Client: The target is an SsgA family sporulation/cell division regulator from Streptomyces: MSVVEQYTRAHIVTDAEDDPDAVRVVLRYDPDADPLSVQVGLPGPAEWTFSRSLLEDGLRAPAESGDVRVWPCGRVQAVLEFHSPEGVDVVQFDVKSLTRFLLRTYTAEPVRN

The starting nanobody, numbered sequentially, is: QVQLVESGGGLVQPGGSLRLSCAASGFIFRIGIMTWVRQAPGKGPEWIATIYIGGFTKYDDSTKGRFTISRDNAKNTLYLQMTSLKPEDTALYYCAKKKFRRLGSSNGGADYRGPGTQVTVSS

This is the structural model for those sequences.
Amino acid sequence: MSVVEQYTRAHIVTDAEDDPDAVRVVLRYDPDADPLSVQVGLPGPAEWTFSRSLLEDGLRAPAESGDVRVWPCGRVQAVLEFHSPEGVDVVQFDVKSLTRFLLRTYTAEPVRN
Amino acid sequence: QVQLVESGGGLVQPGGSLRLSCAASGFIFRIGIMTWVRQAPGKGPEWIATIYIGGFTKYDDSTKGRFTISRDNAKNTLYLQMTSLKPEDTALYYCAKKKFRRLGSSNGGADYRGPGTQVTVSS
């Protein structure tokens, strides 16, 4: 039906002793292109496509598929890892933001007739 | 600056065991994503195992069940416990640390690695 785009604040996690800055990340779902996948757009720019079920599973317990890992970090945050030959992007989100996006993706799905 | 130094290699008979260590510094160790890799002469590098943030582990199928990756955050040390060693395990073993990308960086670069420690399995 229609594309879901959600701009949300996230934090790039580093292994250095500095305060991570908030970044603006784009969460995208296009049910006409692929109703089973979601997209995460990072600054830089970088766009990652992976299954919606991986995101859902990763909010409950660590899950991985291909170059993407998702795992809960405490009760209110989750971490997404995006692995490439150039390194790993480690991005921390509020669970509420990810949950809101997921709910929007289900309301955007084509209704079976 | 990231420094990694492996130790614990040596000559061992088939069926034997070794524990490799990788002393690490220059980064926040407990949140590092770290890997053991081996390379035999004339062959390409072969991934063995990775330990992730939060302590989750993943292994290559060929060594799964015989090799165990672990770390001690208090000592900033990564380990590879090897058992039931075979002549095919003969290689230079080194640890590596995944490079974390920074916001807006176009320069990812290669992972950091140590010089390695030689493991030789021979009767």

Consultant: All structures and binding outcomes here are a model's predictions, with no assay behind them.

Client: What does Ile53Leu do in the binder's CDR2?

Consultant: Computed binding is essentially unchanged, so the start remains the baseline, our best design so far. Both isomers rest against the target's Trp71, whose ring seems indifferent to where the side chain branches.

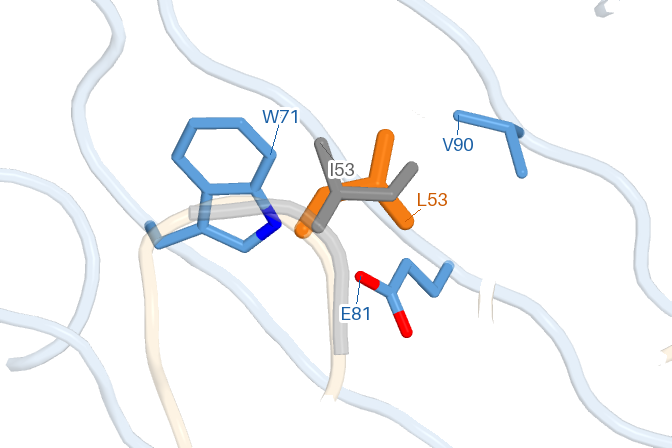
Ile53Leu, with the old side chain gray, the new one orange, and target residues Trp71, Glu81 and Val90 blue. Each close-up shows one of several predicted models, with close polar atoms joined by dashes; the text follows the consensus of the predictions, so the two can differ.

Client: And Ile28Lys, in CDR1?

Consultant: The variant is about as likely to bind, by the model, and Ile28 stays. Either residue lies along the target's Asp15, Ala16 and Glu17. The hydrogen bond to Asp15 joins two backbones, so lysine can make it too.

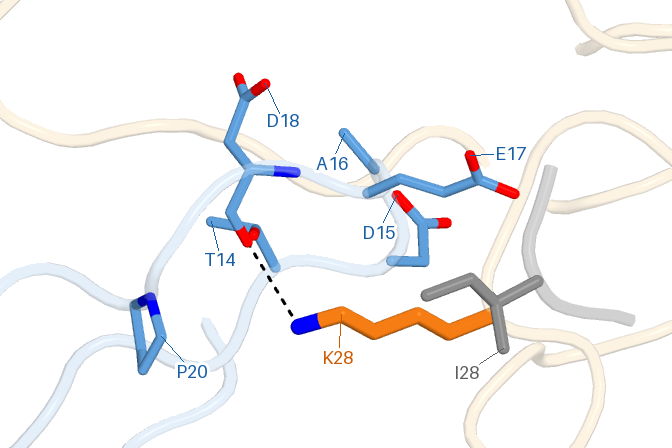
Ile28Lys beside the target's Asp15, Ala16 and Glu17.

Client: What about Gly54Asp, in CDR2?

Consultant: Computed binding goes up sharply, and this becomes the baseline. Glycine has no lasting contact, whereas aspartate forms a salt bridge with the target's Arg69 and leans on Trp71. That charge pair probably outweighs repulsion from the target's nearby Glu81. Meanwhile, binder Phe56 shifts from the target's Pro62 to Arg69, and binder Ile33 reaches target Val88.

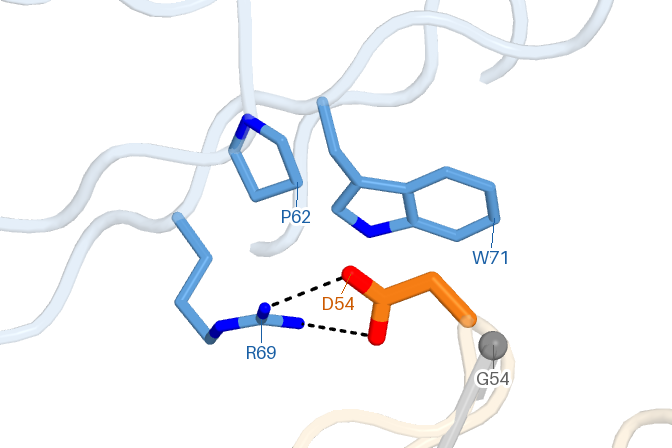
Gly54Asp with the target's Pro62, Arg69 and Trp71.

Client: How does Phe56Trp fare in the same loop?

Consultant: It is expected to bind about equally well, so Phe56 remains. The larger ring keeps the target's Arg69 and also touches Glu64, without evident benefit.

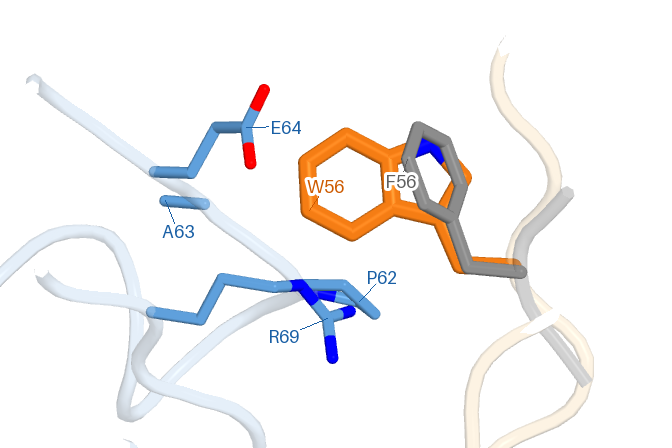
Phe56Trp near the target's Pro62, Glu64 and Arg69.

Client: And Asn107Ser, in CDR3?

Consultant: The substitution is computed to be neutral and is not kept. Asparagine has no stable partner on the target, and serine only grazes its Glu86.

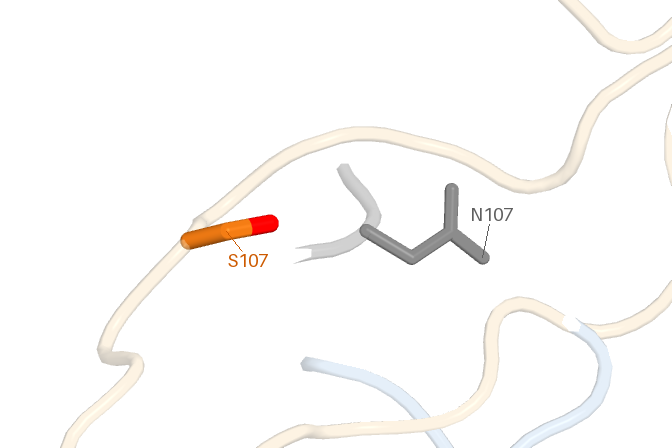
Asn107Ser, with the old binder overlaid on the new pose and no target residue near enough to draw.

Client: What happens with Phe100His, also in CDR3?

Consultant: Computed binding holds level, and the baseline keeps Phe100. Phenylalanine sits among the target's Val13, Thr14, Val88 and Val90. Histidine touches Asp15 and Val88 and hydrogen bonds to Val13's backbone, which may offset the lost nonpolar contact.

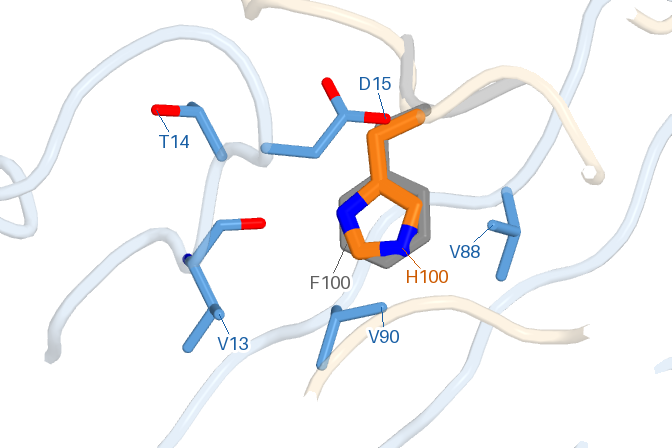
Phe100His among the target's Val13, Asp15, Val88 and Val90.

Client: What about Ile28Leu, in CDR1?

Consultant: By the model, it is neither more nor less likely to bind, so Ile28 stays. Leucine gives up the target's Ala16 and Glu17 but retains Asp15 and its backbone hydrogen bond. As with lysine, the main chain seems to matter most.

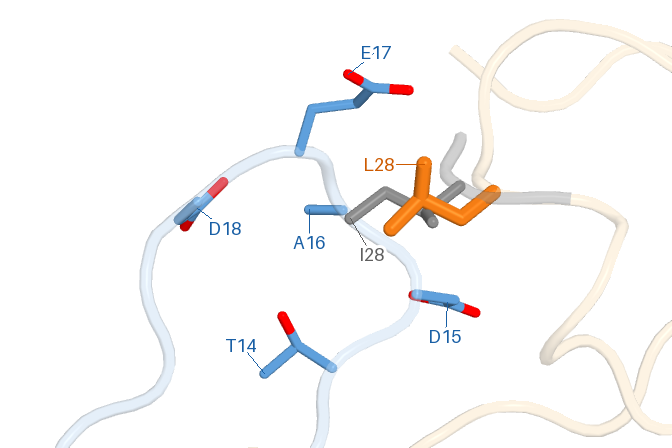
Ile28Leu alongside the target loop from Thr14 to Asp18.

Client: And Arg102Phe, in CDR3?

Consultant: This variant is expected to be a stronger binder and becomes the baseline. Arginine has no persistent contact in the preceding baseline, while phenylalanine settles against the target's Ile12 and Pro43. Covering those nonpolar residues probably supplies the gain.

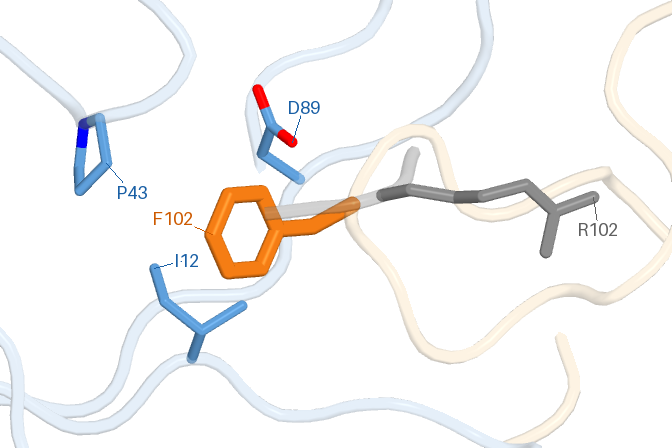
Arg102Phe with the target's Ile12, Pro43 and Asp89.

Client: What does Lys97Ser do, at the start of CDR3?

Consultant: Computed binding goes down, so Lys97 is retained. Lysine forms a salt bridge with the target's Asp15, and the short, uncharged serine finds no steady partner, which likely explains the drop. Binder Arg101 also loses touch with target Glu86.

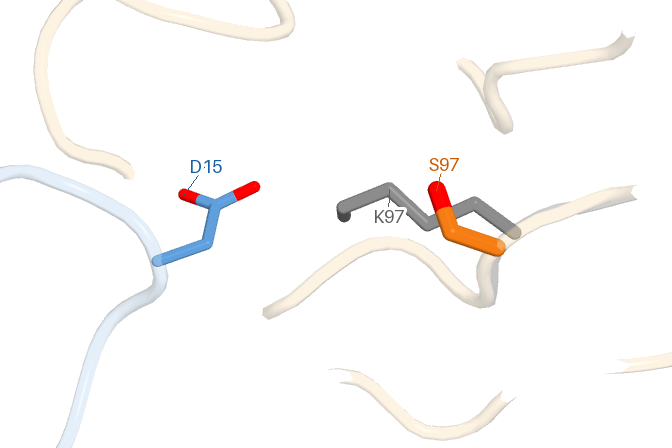
Lys97Ser near the target's Asp15.

Client: How about Tyr52Trp, in CDR2?

Consultant: It is computed to be unfavorable and is dropped. Like tyrosine, tryptophan lies against the target's Arg69, and it adds contact with His83 and a hydrogen bond to Glu81. These contacts do not explain the loss.

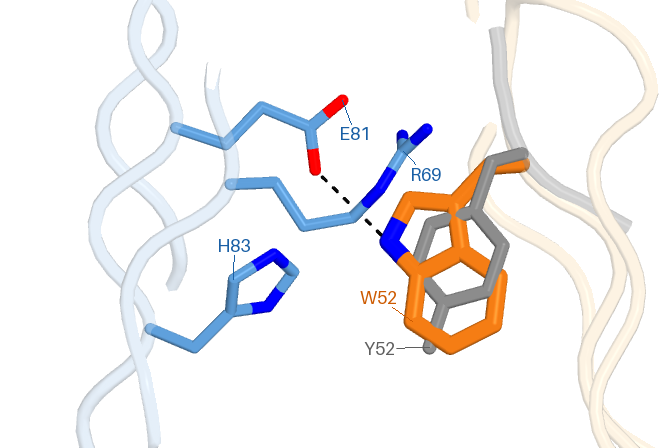
Tyr52Trp with the target's Arg69, Glu81 and His83.

Client: And Tyr52Asn?

Consultant: That variant is less likely to bind, by the model, so Tyr52 stays. Asparagine hydrogen bonds to the target's Glu81 but leaves Arg69, and binder Asp54 no longer sits near Glu81's like charge. With both a larger and a smaller residue doing worse, tyrosine may simply fit this space better.

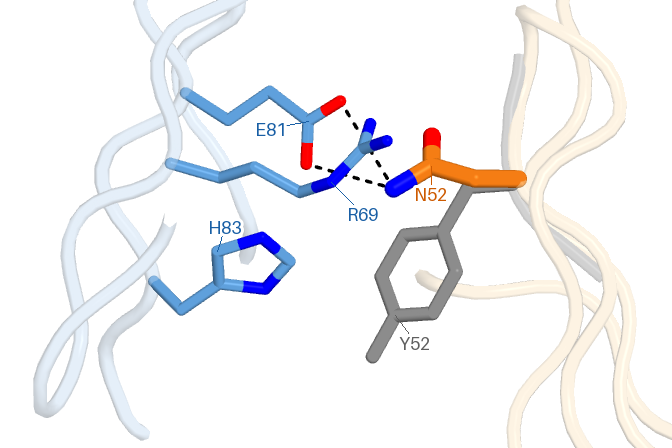
Tyr52Asn with the target's Arg69, Glu81 and His83.

Client: What comes of Phe102Trp, in CDR3?

Consultant: Computed binding goes up, and Trp102 joins Asp54 in the baseline. Tryptophan keeps the target's Ile12 and Pro43 and extends to Thr14, Asp21 and Val23, hydrogen bonding to Asp21. An indole offers a broad nonpolar face and an NH donor, which plausibly suits a hydrophobic patch with an acidic edge.

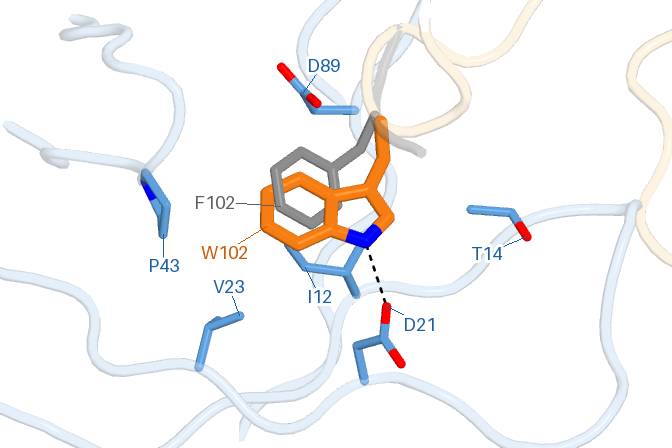
Phe102Trp among the target's Ile12, Thr14, Asp21, Val23 and Pro43.

Client: What about Asp54Ile, in CDR2?

Consultant: It is expected to be a weaker binder, so Asp54 remains. Isoleucine touches the target's Pro62 and Trp71 but cannot form the salt bridge with Arg69, which now lies near the binder's similarly charged Lys58. Glycine and isoleucine both trail aspartate, suggesting that the negative charge is what counts.

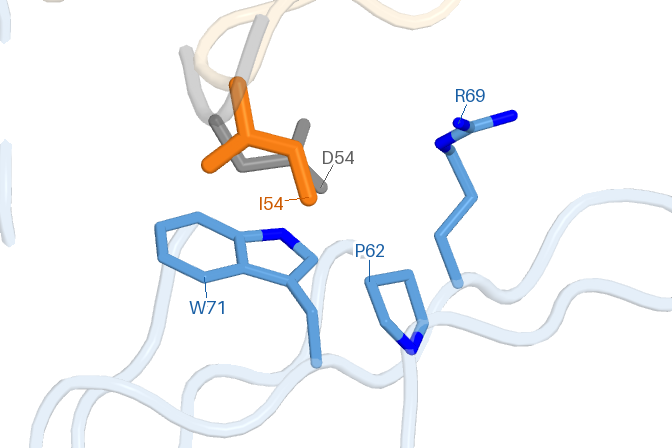
Asp54Ile with the target's Pro62, Arg69 and Trp71.

Client: How does Phe100His fare on the current baseline?

Consultant: Computed binding falls steeply, and Phe100 stays. Histidine again bonds to the backbone of the target's Val13 while giving up Thr14 and Val90. This time, binder Trp102 also loses its hydrogen bond to target Asp21, and binder Leu103 leaves target Thr14 and Ala16. Phenylalanine may hold these neighbors in place, so a substitution tolerated in one version of a loop can be costly in another.

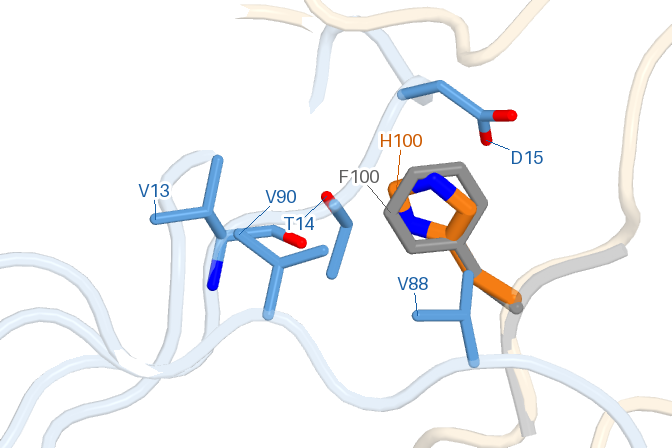
Phe100His beside the target's Val13, Thr14, Asp15, Val88 and Val90.

Client: And Arg101Leu, next along CDR3?

Consultant: The variant is far less likely to bind, by the model, and is set aside. Leucine preserves the backbone pairing with the target's Val88, but loses arginine's salt bridge to Asp89 and hydrogen bond to Pro43's backbone. Binder Trp102 also slips off target Val23 and Pro43, so the damage appears to spread.

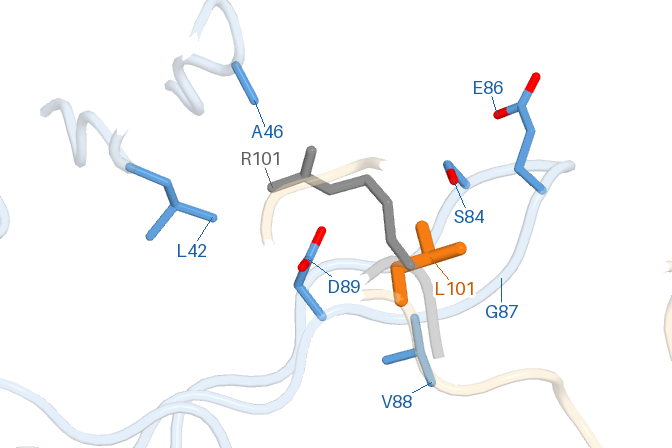
Arg101Leu near the target's Glu86, Gly87, Val88 and Asp89.

Client: What does Arg101Tyr do?

Consultant: It is computed to be strongly unfavorable, so Arg101 stays. Tyrosine still pairs with the backbone of the target's Val88 and rests on Glu86 and Gly87, but the links to Asp89 and Pro43 disappear. Binder Trp102 loses target Asp21 as well. Both replacements suggest that arginine's long, charged side chain anchors the loop.

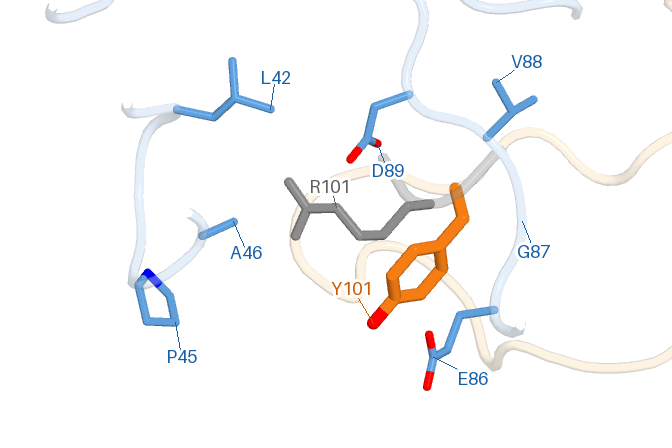
Arg101Tyr near the target's Glu86, Gly87, Val88 and Asp89.

Client: Which design ranks highest overall?

Consultant: Gly54Asp + Arg102Trp, which has a confidently predicted interface and is expected to be a much stronger binder than the start: QVQLVESGGGLVQPGGSLRLSCAASGFIFRIGIMTWVRQAPGKGPEWIATIYIDGFTKYDDSTKGRFTISRDNAKNTLYLQMTSLKPEDTALYYCAKKKFRWLGSSNGGADYRGPGTQVTVSS

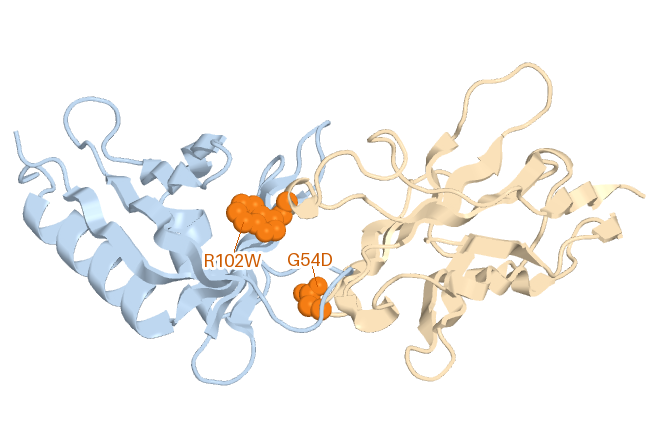
The whole final complex, with the target pale blue, the binder pale orange, and the Gly54Asp + Arg102Trp side chains as orange spheres.

Client: So what does this target want from a binder?

Consultant: In CDR3, the predictions favor a large aromatic at 102, preferably tryptophan, covering the target's Ile12, Val23 and Pro43 and bonding to Asp21. Beside it, they favor phenylalanine at 100 against the target's valines, arginine at 101 for its Asp89, and lysine at 97 for its Asp15. In CDR2, they favor aspartate at 54 and tyrosine at 52, both meeting the target's Arg69.

Binder positions 28, 53, 56 and 107 tolerate the substitutions tried, with no computed gain. The predictions argue against removing the charges at 54, 97 or 101, resizing Tyr52, or combining histidine at 100 with Trp102.